Mutating a nanobody against a bacterial TfoX N-terminal domain-containing protein

The target was a bacterial TfoX N-terminal domain-containing protein, possibly a single domain of it: MKWKKPSEKMIVFFDSILPSSSKVVRKKMFGCSVGFTNGNMFMGLHSDGIILRLGEGERENFIKQYNAKIFEPMPRRKMREYIVVPEKLLTNVTTLKAWCEKSYEYASKLKPKEKKPEKKAIKR

The starting nanobody, numbered sequentially along its chain, was: QVQLQESGGGLVQAGGSLRLSCVASGRTDGLNLMVWFRQAPGKERKFVAAIGRRATVYAESVKGRFTISRDNAKNTVHLQMNSLKPEDTAVYYCHSFDDVRNEDYWGKGTQVTVSS

A model of the two together, with the target as the first chain:
């Protein structure tokens, strides 16, 4: 899938569905809006596609229910824990937000990732 | 680095209107996305509306009643709230994400109380 700059509408929409817990960190990385918890990414906006990280059981349920696909940012390079939210679900915001919460819950149970220590500007 | 200051809250009867403002000061060059959240007593904070440079998104519960707008010359975002309901009672928070520095900023909030 060829990356293209996401529309402003989708950027604003992404923030409207991002879980509101104080433990969620929103970032912009490589031009993509992403959500983290405990240093673990759980959702993102890649081009105009919303991706969610889900545990295996919920991921299989999502794929079956919505005929969704595993996120494949480059040919033959799948990110196996991430699904792409189908366009039809983008108009069902209540349901979509519930799946975003499931994604957050899954990632919140992963081992926290260490945050790199901030380096001082001058040490010498 | 960035300070967000909300104003315009108050007590209003159901059916009334209020206009909230959020003024950003400091290093505002990275503030492309401005968001209103609200938090009712004993409940989690909820999304209300967001505005980018021109695009807007609203929570379903406020569509048609609330309008978000911004005045970039004054670094100010407004939330016009019409047809207010008791369910709109909450502390309203202004929030922004700084794309340049990858940092979040929050205002201290302004109380809106809608009496029946």
């Amino acid at each position: 899938m060829k990356w293209k700059k996401p529309s402003e509408k989708m950027i604003v929409f992404f923030d409207s569905i991002l879980p509101s817990s104080s433990k969620v960190v929103r970032k912009k990385m490589f031009g993509c809006s992403v959500g983290f918890t405990n240093g673990n990414m759980f959702m993102g906006l890649h081009s105009d596609g919303i991706i969610l990280r889900l545990g295996e059981g919920e991921r299989e349920n999502f794929i079956k229910q919505y005929n969704a696909k595993i996120f494949e940012p480059m040919p033959r390079r799948k990110m196996r824990e991430y699904i792409v939210v189908p366009e039809k679900l983008l108009t069902n915001v209540t349901t979509l937000k519930a799946w975003c919460e499931k994604s957050y819950e899954y990632a919140s149970k992963l081992k926290p990732k260490e945050k790199k220590p901030e380096k001082k500007a001058i040490k010498r | 680095q960035v300070q967000l200051q909300e104003s315009g809250g108050g007590l209003v009867q159901a059916g009334g209107s209020l206009r909230l403002s959020c003024v950003a000061s400091g290093r505002t060059d990275g503030l492309n996305l401005m968001v209103w959240f609200r938090q009712a007593p004993g409940k989690e904070r909820k999304f209300v509306a967001a505005i980018g440079r021109r695009a807007t998104v609203y929570a379903e519960s406020v569509k048609g009643r609330f309008t978000i707008s911004r005045d970039n010359a004054k670094n100010t975002v407004h939330l016009q709230m019409n047809s207010l309901k008791p369910e709109d009672t909450a502390v309203y928070y202004c929030h922004s994400f700084d794309d340049v520095r990858n940092e979040d900023y929050w205002g201290k909030g302004t109380q809106v109380t809608v009496s029946s």

All structures and outcomes here were computed rather than measured, so experiments might show something different.

The first mutant carried F97W in the nanobody's CDR3, where the phenylalanine lay against the target's R26, K27 and K28. It ranked far worse than the starting sequence. The mutant could not be placed on the target with confidence, so there were no new contacts to inspect. Possibly the larger ring lacked room among the side chains then surrounding it.

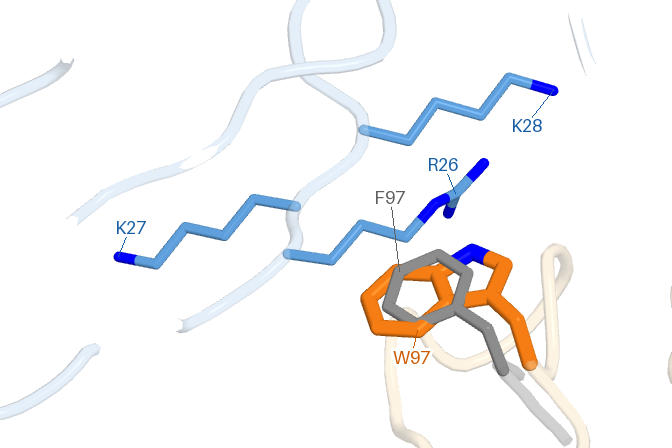
F97W near target R26, K27 and K28, with the old side chain gray, the new one orange and target residues blue. Dashes in these pictures mark polar contacts in a single prediction; some don't hold up in repeat predictions, and the text doesn't count them.

F97Q replaced the same ring, beside target R26, K27 and K28, with a polar amide. Predicted affinity decreased sharply, and again no reliable binding arrangement emerged. Glutamine probably could not supply the broad surface that an aromatic ring offers to long arginine and lysine side chains.

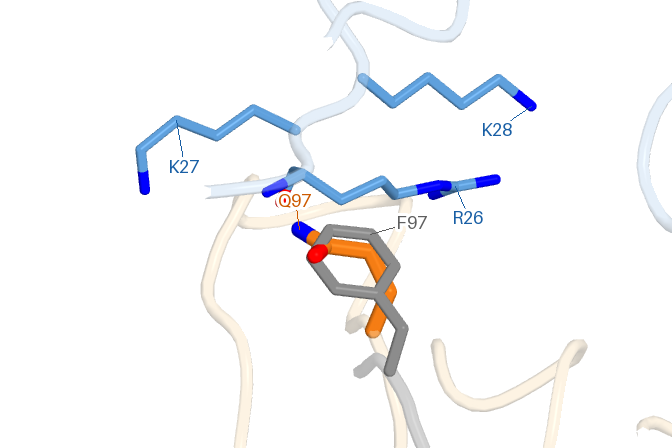
F97Q beside target R26, K27 and K28.

In CDR1, L33V shortened a leucine that touched V12 and D15 on a target helix. This mutant ranked better and became the parent sequence. Valine touched the same residues, so the contacts alone did not explain the gain, though its compact, branched shape may have fitted the space more comfortably.

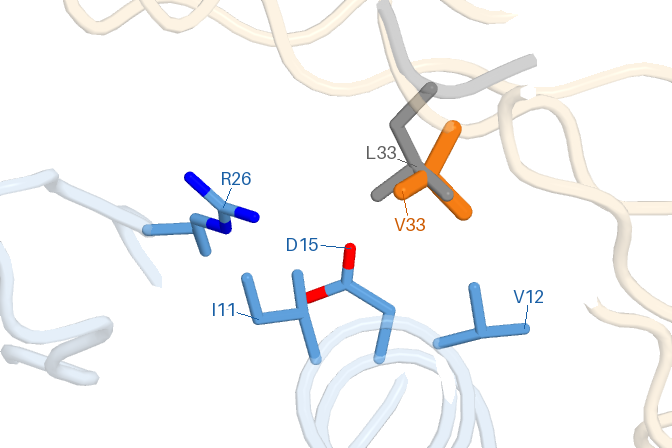
L33V with target I11, V12, D15 and R26.

G52T added a side chain in CDR2, where glycine had only grazed target E8 and V12. The mutation was expected to hurt binding badly. Threonine contacted both residues and hydrogen-bonded to E8, but the nanobody shifted. Its F47 and A50 reached target D15 and V12, respectively, while its V33 left V12 and its R53 lost a backbone hydrogen bond to E8. Making room for threonine apparently cost more than the new contacts returned.

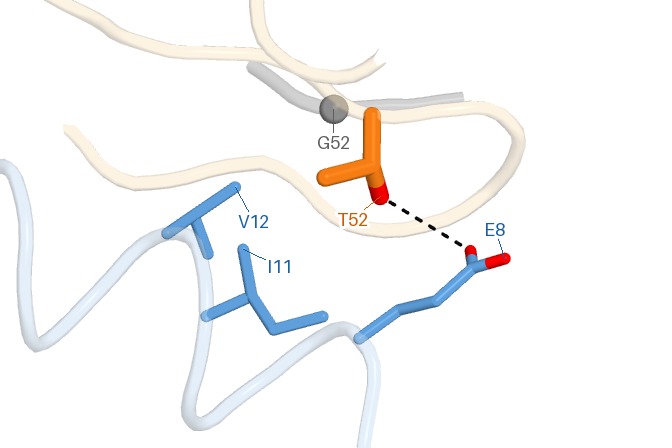
G52T with target E8, I11 and V12.

V33K put a lysine in place of the valine resting against target V12 and D15. It ranked far below the parent sequence and gave no dependable model of the complex. Although a positive charge might seem a good partner for D15, a long, charged side chain was probably hard to accommodate against this helix.

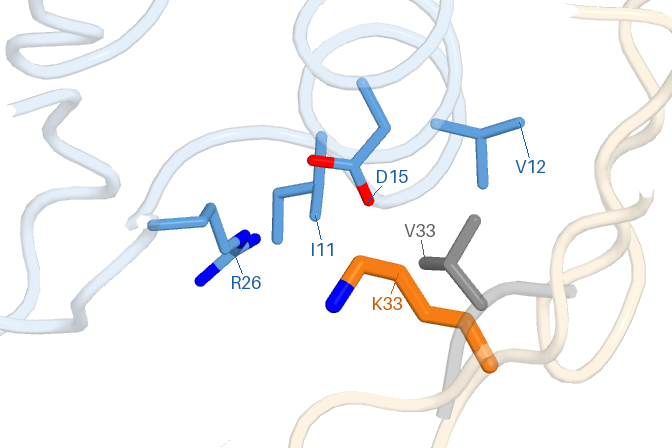
V33K among target I11, V12, D15 and R26.

R101Y changed a CDR3 arginine that had no consistent contact with the target. Predicted affinity stayed about level, and the mutation was not kept. Tyrosine merely brushed K120 and A121 near the target's C-terminus, suggesting that this position lay at the fringe of the interface.

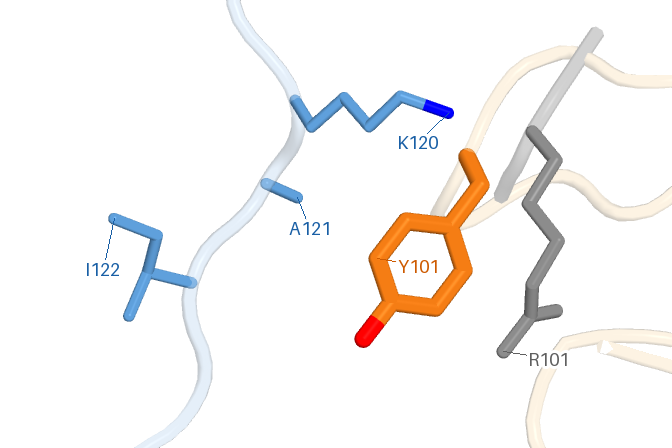
R101Y near target K120, A121 and I122.

G52W placed a large aromatic group where glycine lightly touched target E8 and V12. The mutant ranked worse. Tryptophan leaned on target E8 and I11, nanobody F47 reached target D15, and nanobody R53 settled against E8 in a salt bridge. However, both R53 and its neighbor R54 lost their backbone hydrogen bonds to E8, which may have mattered more than the added contacts.

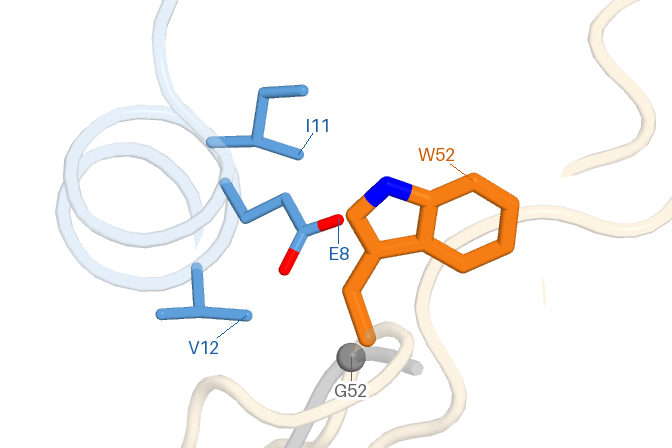
G52W beside target E8, I11 and V12.

G52V tried a small hydrophobic side chain at that same glycine, next to target E8 and V12. Predicted affinity decreased. Valine contacted both, nanobody A50 met V12, and nanobody R53 formed a salt bridge with E8. Yet the nanobody's V33 lost V12, and its R53 and R54 again lost their backbone bonds to E8. Every replacement for glycine had disturbed this backbone bonding, suggesting that having no side chain let CDR2 approach closely.

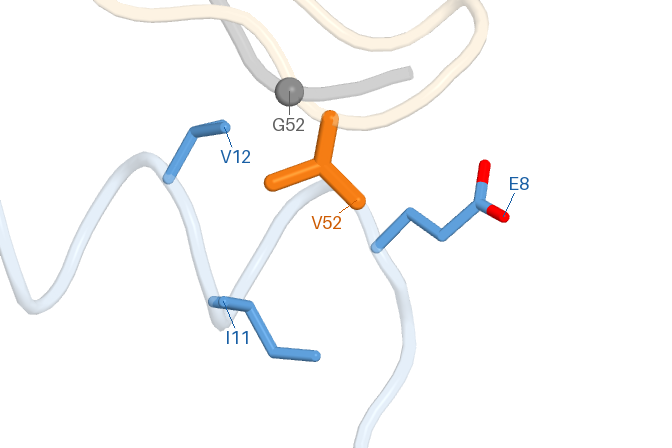
G52V with target E8, I11 and V12.

V33A trimmed the valine that contacted target V12 and D15 to an alanine. This mutant ranked far worse. Alanine hardly reached either residue and probably left a gap. Together with leucine and lysine, it pointed to a narrow preference at position 33 for a nonpolar side chain of intermediate size.

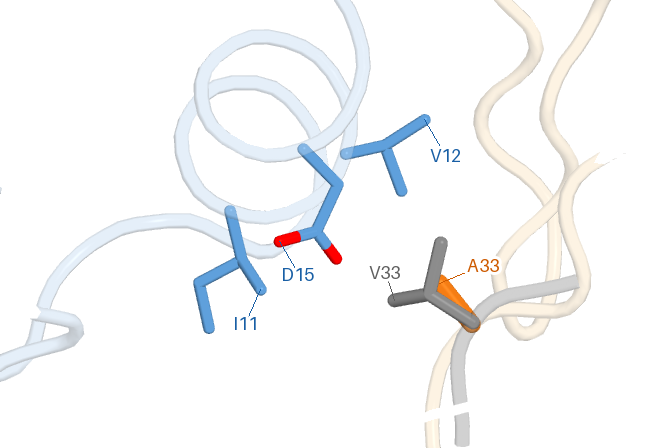
V33A facing target I11, V12 and D15.

R53S replaced a CDR2 arginine that held target E8 through a backbone hydrogen bond. The ranking was essentially unchanged, so the parent sequence kept arginine. Serine preserved the backbone bond and added a hydrogen bond of its own to E8. The useful interaction seemed to come from the main chain, which either residue could provide.

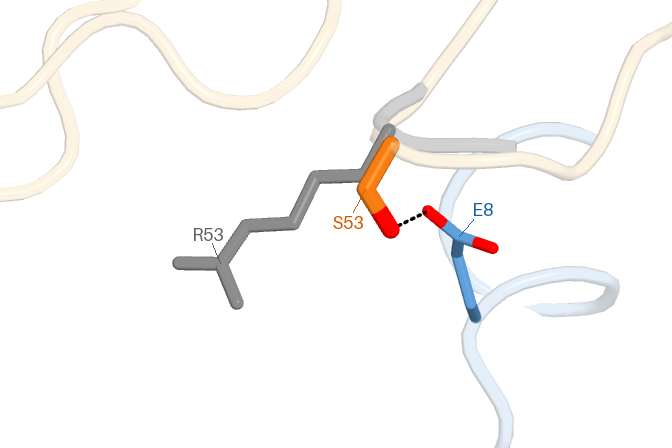
R53S next to target E8.

In CDR3, N102E exchanged an asparagine that hydrogen-bonded to the backbone of target K28 for glutamate. Predicted affinity decreased steeply. The bond disappeared, leaving only a glancing contact with K28. Asparagine can donate a hydrogen bond to a backbone carbonyl, whereas charged glutamate cannot, which may explain why an acid fared poorly even beside lysines.

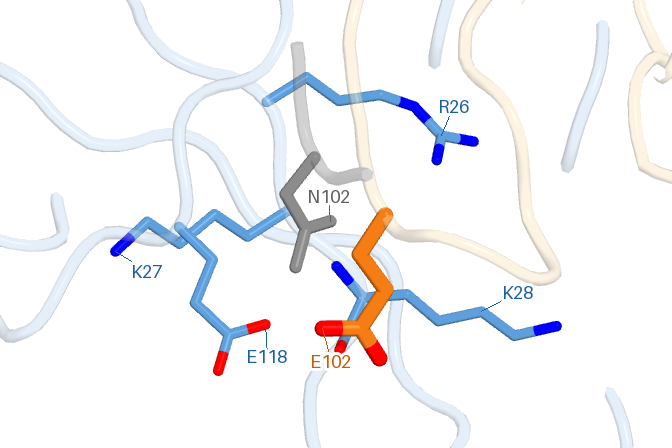
N102E with target R26, K27, K28 and E118.

D99Y altered a CDR3 aspartate that formed a salt bridge with target R26 and lay against K28. It was expected to hurt binding greatly, and the mutant's position on the target was uncertain. Losing the negative charge beside these basic residues was a likely cause, although tyrosine's bulk could also have contributed.

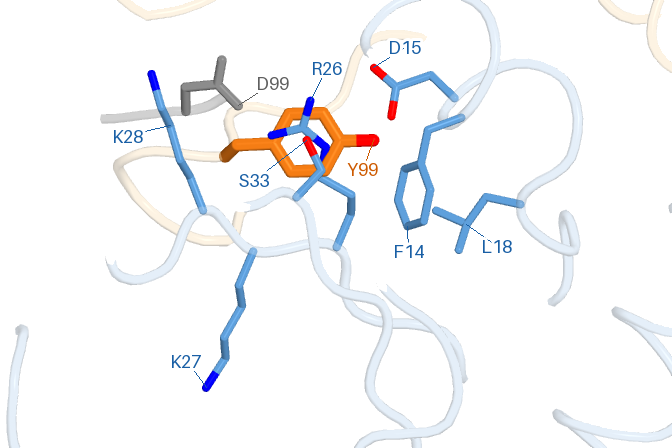
D99Y, overlaid on the parent's pose, with target residues including D15, R26, K27 and K28.

F97E introduced a negative charge in place of the phenylalanine, which in this parent sequence rested on target R26. The mutant ranked far worse and yielded no trustworthy complex. Any attraction to the arginine presumably failed to make up for the lost ring, and nearby target D15 may have repelled the glutamate.

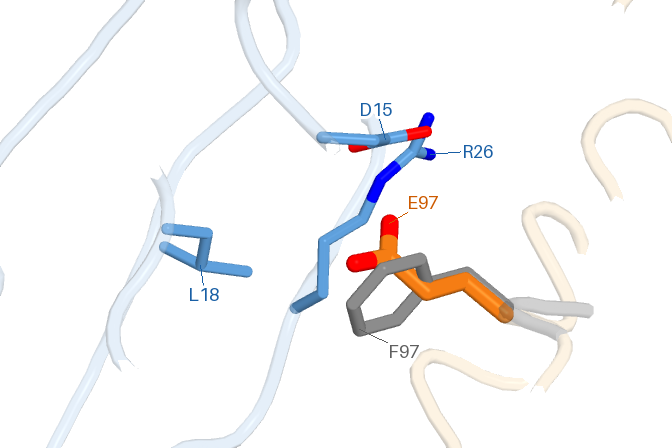
F97E, overlaid on the parent's pose, near target D15, L18 and R26.

F97W was then made in the parent sequence carrying V33, again replacing the ring that contacted target R26. Predicted affinity increased greatly, and this double mutant became the parent sequence. Tryptophan spanned target D15 and R26, while nanobody V33 gave up its contact with target V12. Only L33V distinguished this mutant from the first, so tryptophan's predicted benefit depended on position 33. Both positions bordered D15, and the shorter valine plausibly made room for the larger ring. A mutation rejected in one background can therefore deserve another try after a neighbor changes.

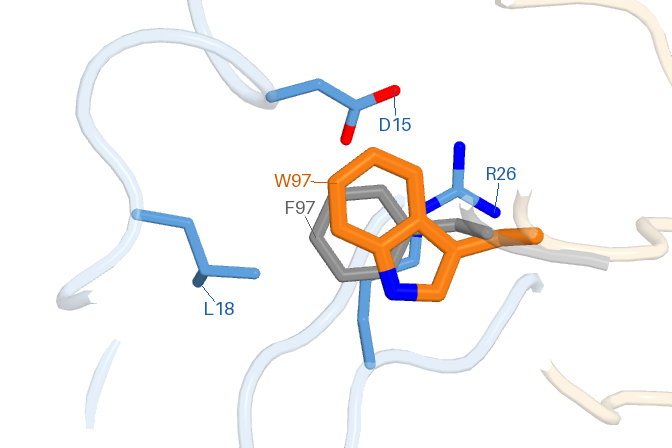
F97W with target D15, L18 and R26.

N102R replaced the asparagine that now touched target K27 and hydrogen-bonded to the backbone of K28. It ranked worse than the new parent sequence. Arginine kept the bond but lost the K27 contact. In the nanobody framework, F37 met target S20, while R45 lost its backbone hydrogen bond to that residue. Donating a hydrogen bond was apparently not enough, and asparagine's short reach may also have mattered.

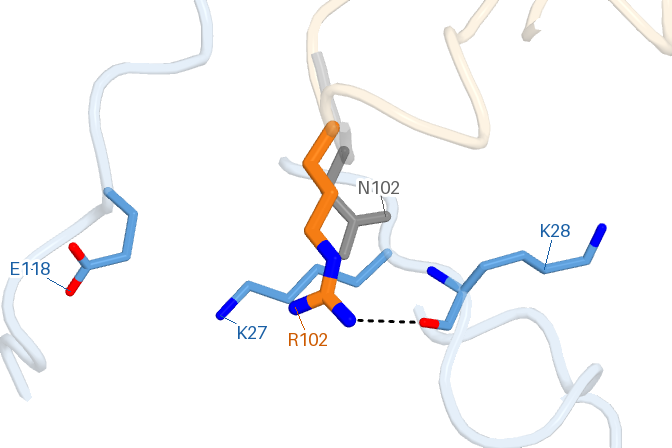
N102R near target K27, K28 and E118.

A55S added a hydroxyl to a CDR2 alanine that sat against target E8 and K9 and made a backbone hydrogen bond to E8. Little change in affinity was predicted, and alanine stayed. Serine retained the backbone bond, added a side-chain bond to E8 and touched target K9 and V12. Nanobody F37 gained target S20 as nanobody V57 lost target F13, so gains and losses may have canceled.

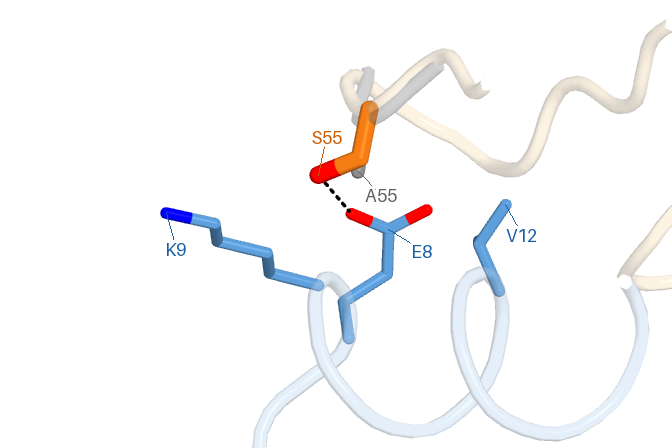
A55S with target E8, K9 and V12.

A55V put a branched side chain at the same alanine, beside target E8 and K9. It ranked about the same as the parent sequence and was not carried forward. Valine contacted target E8, K9 and V12 but lacked the backbone bond, and the nanobody's F37 and V57 changed contacts as they had with serine. Extra nonpolar contact perhaps offset the missing bond.

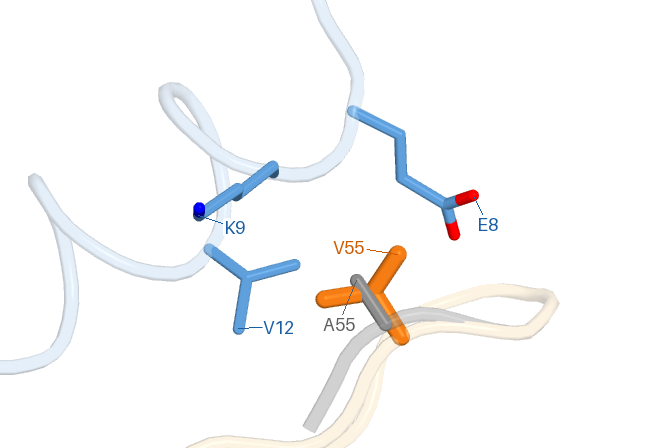
A55V beside target E8, K9 and V12.

W97Q substituted glutamine for the tryptophan lying across target D15 and R26. Predicted affinity decreased. Glutamine still touched R26 but no longer reached D15, consistent with a broad aromatic ring filling this site better than a slender polar chain.

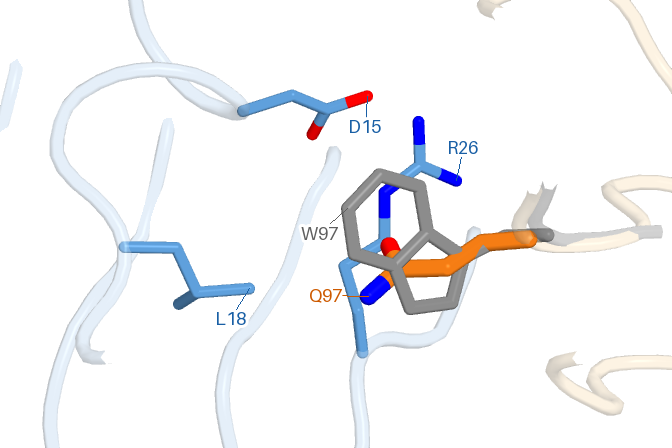
W97Q with target D15, L18 and R26.

The best design overall combined L33V and F97W, ranked far better than the start and had a confidently predicted interface: QVQLQESGGGLVQAGGSLRLSCVASGRTDGLNVMVWFRQAPGKERKFVAAIGRRATVYAESVKGRFTISRDNAKNTVHLQMNSLKPEDTAVYYCHSWDDVRNEDYWGKGTQVTVSS

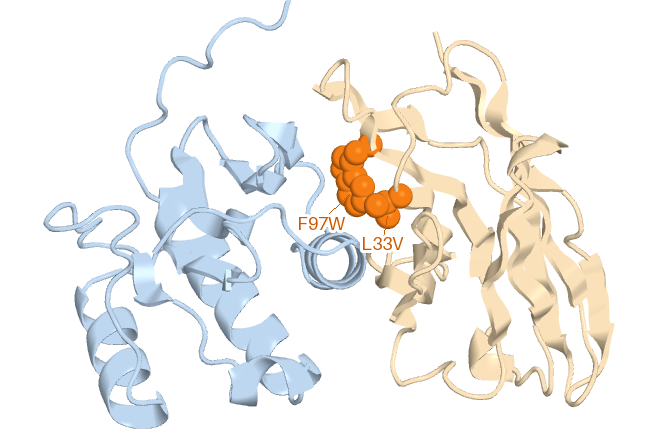
The final complex, with the target pale blue, the nanobody pale orange, and the L33V and F97W side chains as orange spheres.

Against this target, the predictions favored a compact hydrophobic valine at nanobody position 33, beside target D15, paired with tryptophan at 97 across target D15 and R26. Tryptophan was disfavored with leucine at 33. Elsewhere in CDR3, they favored aspartate at 99, which formed salt bridges with target R26 and K28, and asparagine at 102, a short hydrogen-bonding partner for the K28 backbone. In CDR2, they favored glycine at 52, with the backbone of positions 53 to 55 holding target E8. Nanobody R45, F47 and V57 completed the interface along target V12, F13, S16 and S20, but their side-chain preferences went untested.

Nanobody positions 53, 55 and 101 tolerated the substitutions tried without a clear gain. The predictions argued against adding a side chain at 52, placing alanine or lysine at 33, trading the ring at 97 for glutamine or glutamate, putting tyrosine at 99, or using a longer, charged residue at 102.